Interviewer: The target is a pentapeptide repeat-containing protein from Ralstonia: MRFKGEYFGCDFGDWDDVNVSSVSDCDFSEARMHGCRFLNAEMTGIVMPPWPCFCLNDPSKARDFVMSKPWPKSMGLTLDIYTDTDPECVAIVADASVMADKDKISLDEVRALLKDIPGMRIKG

The starting binder is a nanobody: QVQLQESGGGLVEAGGSLRLSCLGSGLTSILSARGWFRQAPGKEREFVASITSGNGYTNYADSVKGRFTISRDNAKNTVYLQMSSLKPEDTAVYYCAGFTFYLGEVWGQGTQVTVSS

Folding the sequences together gives this model.
Amino acid sequence: MRFKGEYFGCDFGDWDDVNVSSVSDCDFSEARMHGCRFLNAEMTGIVMPPWPCFCLNDPSKARDFVMSKPWPKSMGLTLDIYTDTDPECVAIVADASVMADKDKISLDEVRALLKDIPGMRIKG
Amino acid sequence: QVQLQESGGGLVEAGGSLRLSCLGSGLTSILSARGWFRQAPGKEREFVASITSGNGYTNYADSVKGRFTISRDNAKNTVYLQMSSLKPEDTAVYYCAGFTFYLGEVWGQGTQVTVSS
């Protein structure tokens, strides 16, 4: 199933939060996603949107890395929120252009800051 | 619908202390974090401190580390900013903000803090 359009603050997996019967074969390659969580979902076979969207797998496991270094203020708040998730959240998908706009930095700068976070996946 | 109301601002001498409160009302369960920001005359609003709603992870601006402490009282739906060792440079309007998981923002009206030398 291919998803098009914008998905802000959506949850997928455990609950029928969107009109989707299964997330395992979902294609988000044409979607813009921000602040979306995958809860207890099997991520195999899910096609993620490309940059400037990014996917952070197992976000709670990135907490120590996030604490170990400084961040632009809005990115730091966002990463605190993302890493404050329960282990049932197996992935978060977000739009780096939102971060770039809020911190008044380039998308290239945001990508350089994100790329080394444990569990980070960037397509394209 | 979520509303945030600050209180506790005022005039204080340098070296003194002040405690700001941020009372939440309405559907505050949608907030993944609350924080404090401040804006001095002629300057851009700047981050002061934040606390996440889950595990209570805190973060502070370098300019306030060791002097300010953010905390929460979930039973009262209130977030606090304990300010100590205040300096004239801390003079600003202090805003409470709440943030949803998708970075939606809720802001209070602000409370004035004035630190005299």
């Amino acid at each position: 199933m291919r998803f098009k359009g914008e998905y802000f603050g959506c949850d997928f997996g455990d609950w029928d939060d969107v009109n989707v019967s299964s997330v395992s074969d979902c294609d988000f390659s044409e979607a813009r996603m921000h602040g979306c969580r995958f809860l207890n979902a099997e991520m195999t076979g899910i096609v993620m949107p490309p940059w400037p969207c990014f996917c952070l797998n197992d976000p709670s496991k990135a907490r120590d890395f996030v604490m170990s270094k400084p961040w632009p203020k809005s990115m730091g708040l966002t990463l605190d929120i993302y890493t404050d998730t329960d282990p049932e959240c197996v992935a978060i998908v977000a739009d780096a252009s939102v971060m770039a706009d809020k911190d008044k930095i380039s998308l290239d700068e945001v990508r350089a800051l994100l790329k080394d976070i444990p569990g980070m996946r960037i397509k394209g | 619908q979520v509303q945030l109301q600050e209180s506790g601002g005022g005039l204080v001498e340098a070296g003194g202390s002040l405690r700001l409160s941020c009372l939440g009302s309405g559907l505050t369960s949608i907030l993944s974090a609350r924080g404090w920001f401040r804006q001095a005359p002629g300057k851009e609003r700047e981050f002061v401190a934040s606390i996440t709603s889950g595990n209570g992870y805190t973060n502070y601006a370098d300019s306030v580390k060791g002097r300010f402490t953010i905390s929460r009282d979930n039973a009262k739906n209130t977030v606090y900013l304990q300010m100590s060792s205040l300096k004239p440079e801390d003079t600003a309007v202090y805003y409470c903000a709440g943030f949803t998981f998708y970075l939606g923002e809720v802001w209070g009206q602000g409370t004035q803090v004035t630190v005299s030398s």

Where do they meet?

Designer: Numbering each chain sequentially, the site includes the target's helical L77, D80, I81, Y82 and K102, an acidic loop bearing D84 and D86, and strand residues G35, R37 and I92. All structures and changes in binding here come from computation, not measurement.

Interviewer: The binder's S32, in CDR1, rests against target I81. What does S32→T do?

Designer: Computed binding goes down sharply, and no reliable pose emerges. The added methyl may crowd a tight spot.

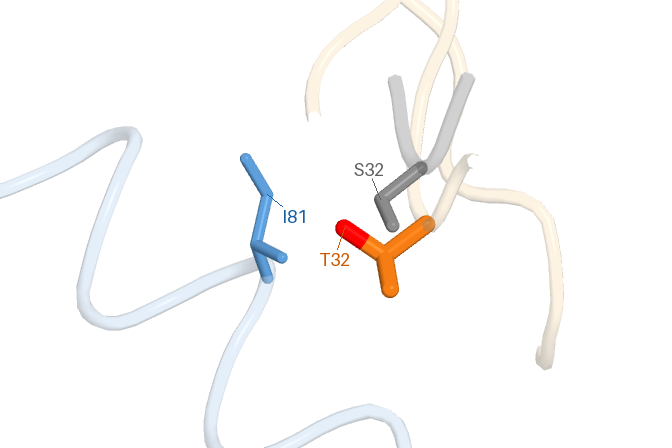
S32→T beside target I81, with the old side chain gray, the new one orange and the target blue. The close-ups each come from a single predicted structure, whose polar contacts are dashed; the text goes by what most predictions agree on, which may be fewer bonds.

Interviewer: In CDR3, F101 lies against target G35, R37, I81, Y82, T85 and I92. What about F101→M?

Designer: It is predicted to be tolerated, without gain, so the parent, our running best, stays. Methionine loses T85 and I92, keeps the rest and adds a backbone hydrogen bond to Y82. A flexible hydrophobic chain can apparently replace the ring.

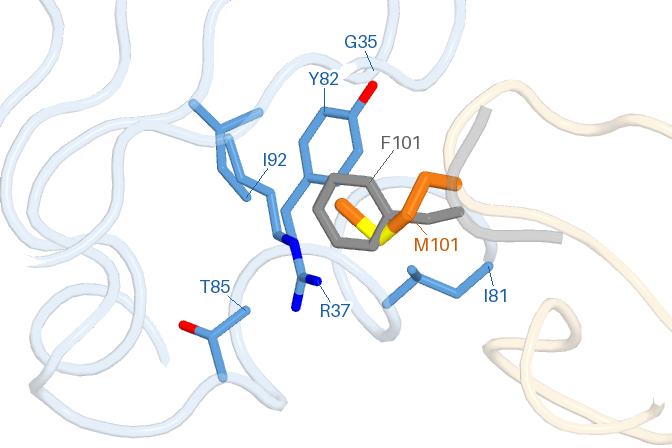
F101→M among target G35, R37, I81, Y82, T85 and I92.

Interviewer: L103 touches target T78 and K102. And L103→Y?

Designer: The mutant is about level in silico and is not kept. Tyrosine retains K102 and trades T78 for target H34 and V98, perhaps an even exchange.

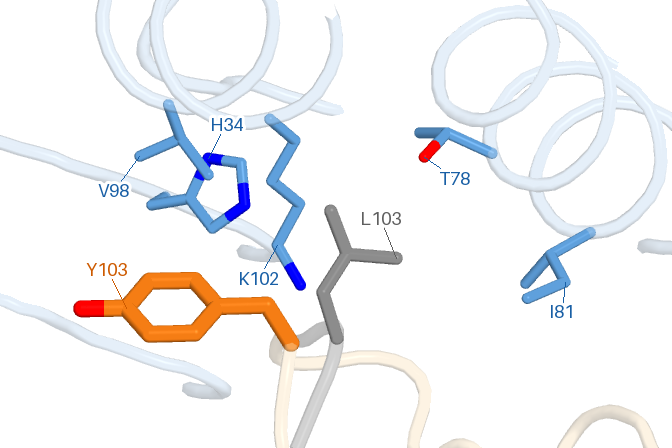
L103→Y with target H34, T78, V98 and K102.

Interviewer: S53 only grazes target D84, as T100 does I81. How does S53→V + T100→K fare?

Designer: It underperforms badly in silico, with no convincing placement. Such faint contacts do not explain the loss, and either mutation could be responsible.

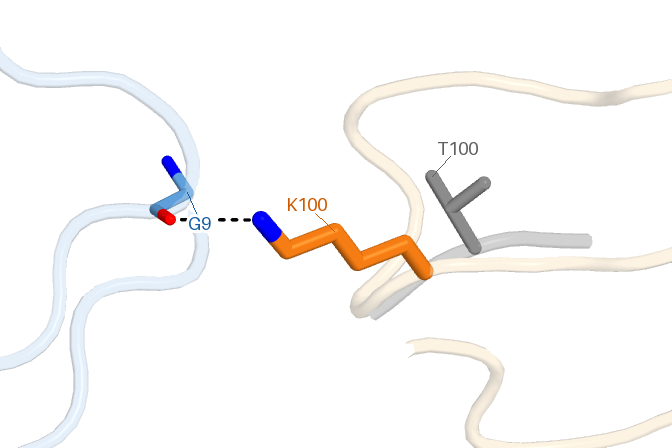
T100→K with target G9.

Interviewer: F99 leans on target L77. What happens with F99→P?

Designer: That is inferior by the score. The nanobody sits differently, with proline against target I81. Losing the ring or constraining the backbone may reshape CDR3.

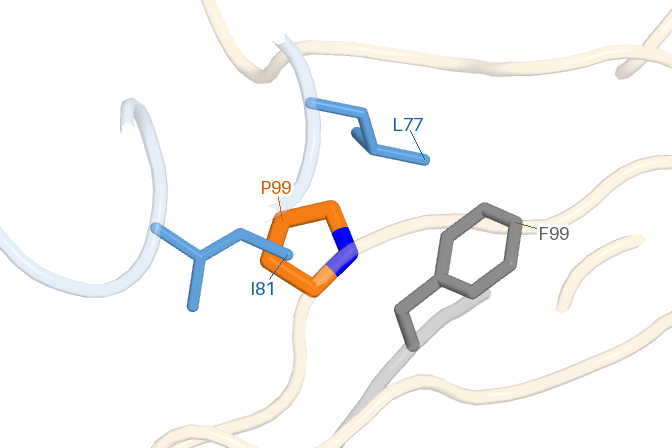
F99→P with target L77 and I81.

Interviewer: In CDR2, Y57 lies along target R63 and D84. What about Y57→Q?

Designer: It is predicted to be severely damaging, and the pose becomes uncertain. Glutamine probably cannot replace the ring's broad packing surface.

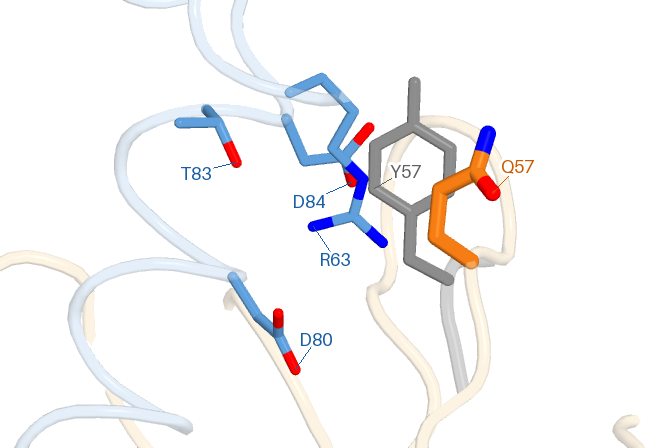
Y57→Q near target R63, D80, T83 and D84.

Interviewer: Back to F101, beside target R37, I81 and Y82. What does F101→D give?

Designer: A steep fall in computed binding, with no dependable pose. Despite the positive R37 nearby, burying a short, charged side chain in this largely hydrophobic patch is probably costly.

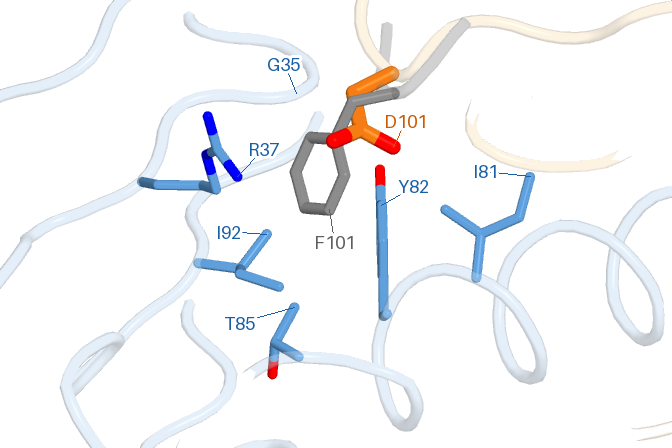
F101→D laid onto the parent's pose, among target R37, I81, Y82 and I92.

Interviewer: T52 touches target D80 and D84, hydrogen bonding to the latter, while Y102 touches G9. And T52→N + Y102→H?

Designer: The pair is far inferior by the score. Asparagine hydrogen bonds to both aspartates, and histidine meets target G9 and G35. However, the binder's G54 and N55 lose their backbone bonds to D84, and its Y57 shifts from target R63 to M67. A disturbed CDR2 is plausible, though neither mutation is isolated.

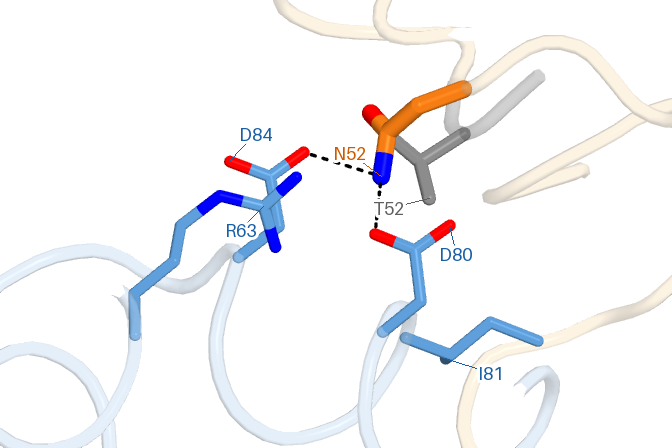
T52→N with target R63, D80, I81 and D84.

Interviewer: G54's backbone bonds to target D84, and F101 occupies the patch around Y82. What about G54→R + F101→K?

Designer: This mutant underperforms in silico. Arginine keeps the backbone bond and forms a salt bridge with target D86. Lysine pairs with target D11 but loses the packing against I81, Y82 and I92 and sits near the like-charged R37. Those costs may outweigh the gains.

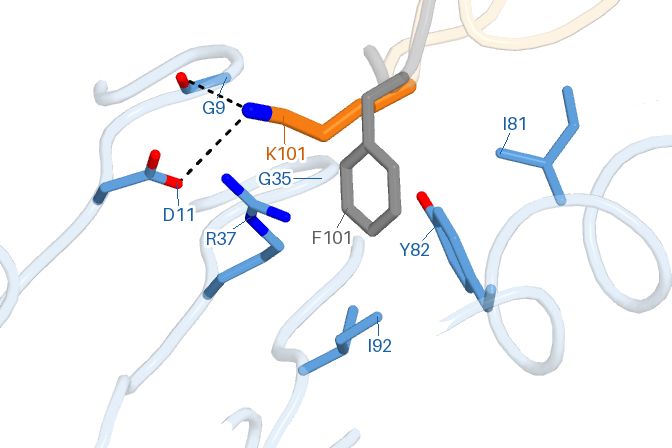
F101→K among target G9, D11, R37, I81 and Y82.

Interviewer: S32 contacts target I81, and Y102 contacts G9. How does S32→A + Y102→D compare?

Designer: Computed binding goes up, and this becomes the parent. Both residues keep their partners, so the contacts offer no clear explanation. Alanine may suit the hydrophobic I81, but either mutation could supply the gain.

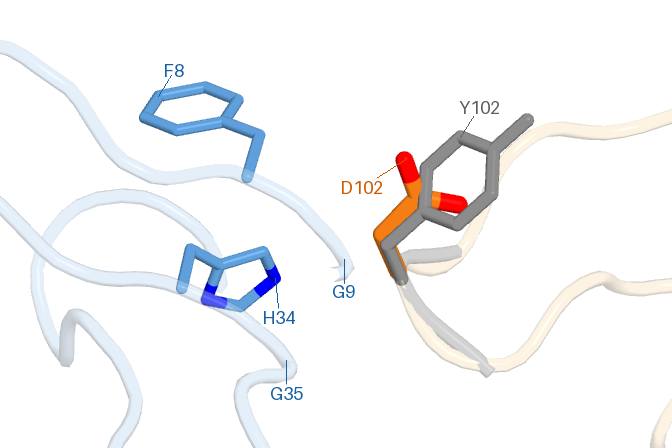
Y102→D near target F8, G9, H34 and G35.

Interviewer: T52 sits against target D80 and D84, whereas T58 has no lasting contact. What about T52→R + T58→Y?

Designer: It falls far below the new parent in silico and cannot be placed with confidence. Arginine complements the aspartates in charge but may be too large.

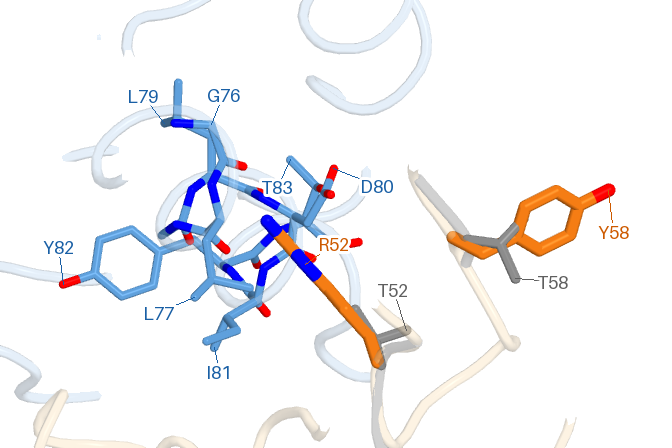
T52→R + T58→Y laid onto the parent's pose, near target L77, D80, I81 and T83.

Interviewer: And T52→Y + T58→Y, again replacing the threonine that bonds to target D84?

Designer: That too is predicted to be highly damaging, with no trustworthy pose. Crowding at 52 would fit, although both mutants share T58→Y, which could also be responsible.

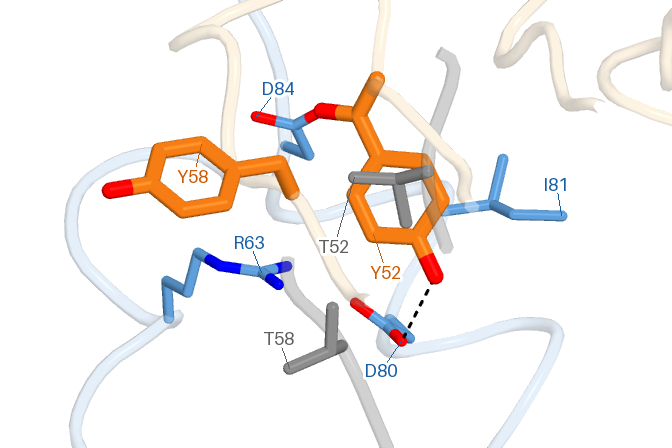
T52→Y + T58→Y with target R63, D80, I81 and D84.

Interviewer: G54 and N55 both hydrogen bond to target D84. What does G54→K + N55→H do?

Designer: It outperforms the parent in silico and is carried forward. Both backbone bonds to D84 survive, and the binder's S53 adds another. Lysine forms a salt bridge with target D86, while histidine hydrogen bonds to D84 and D86. Together they seem to complement the acidic loop more fully.

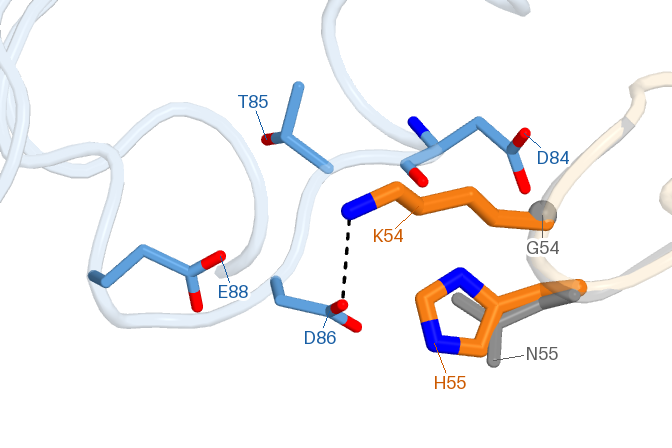
G54→K + N55→H beside target D84, T85, D86 and E88.

Interviewer: L103 still touches target T78 and K102. What about L103→G?

Designer: It is predicted to be advantageous and joins the parent. Glycine's backbone hydrogen bonds to target K102. Elsewhere, binder N59 gains a bond to target D80, binder H55 gives up its bond to D84's backbone but touches T85, and binder D102 leaves G9. Removing the side chain may let the interface settle differently.

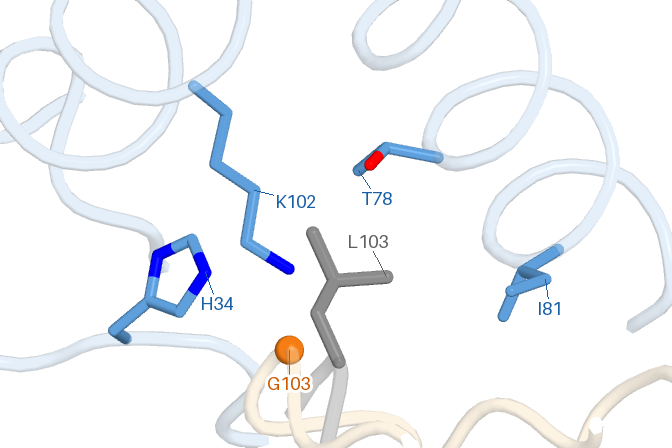
L103→G with target H34, T78, I81 and K102.

Interviewer: F101 now contacts target R37, I81, Y82 and I92, and D102 touches F8. And F101→R + D102→L?

Designer: Computed binding is essentially unchanged, so the parent stays. Arginine forms a salt bridge with target D11, bonds to the backbones of G9 and G35, and lies against Y82. Leucine meets target F8, G9 and H34. These gains may offset repulsion from R37 and the loss of I81 and I92.

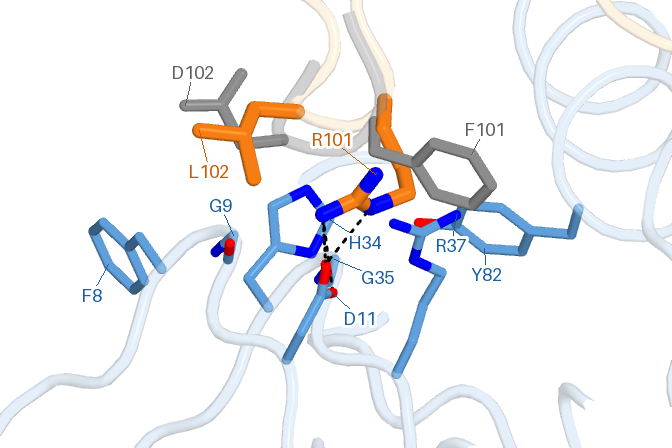
F101→R + D102→L among target F8, D11, H34, R37 and Y82.

Interviewer: Which design is best overall?

Designer: The one carrying S32→A + G54→K + N55→H + Y102→D + L103→G: QVQLQESGGGLVEAGGSLRLSCLGSGLTSILAARGWFRQAPGKEREFVASITSKHGYTNYADSVKGRFTISRDNAKNTVYLQMSSLKPEDTAVYYCAGFTFDGGEVWGQGTQVTVSS

It is far superior to the start by the score, and its interface is confidently predicted.

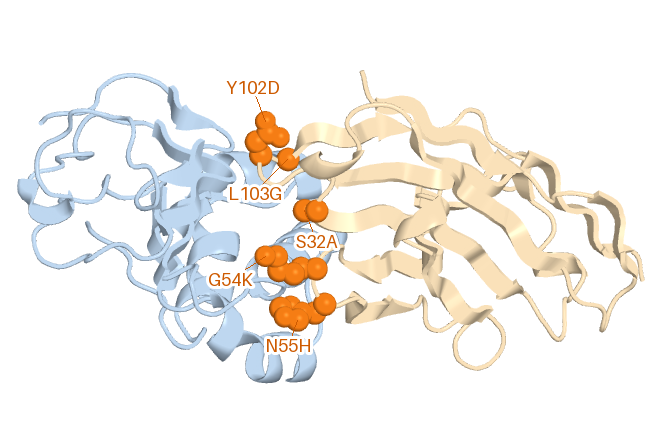
The final complex, with the target pale blue, the binder pale orange and side chains that differ from the start as orange spheres.

Interviewer: So what does this target want from a binder?

Designer: The predictions favor a CDR2 that holds target D84 through T52 and the backbone of positions 53 to 55. Lysine at 54 and histidine at 55, as a pair, extend that hold to target D86, and an aromatic ring at 57 covers R63.

They also favor small residues at binder 32 and 33 against target I81, phenylalanine at 99 against L77, and phenylalanine or methionine at 101 in the patch around Y82. Glycine at 103 and the unchanged E105 engage target K102, by a backbone bond and a salt bridge respectively. Aspartate at binder 102 is favored alongside alanine at 32, though its own contribution is unknown.

They argue against threonine at 32, glutamine at 57, proline at 99 and aspartate at 101. On the weaker evidence of paired mutations, positive charge at 101 brings no net gain, and larger residues at 52, or valine at 53 with lysine at 100, are best avoided.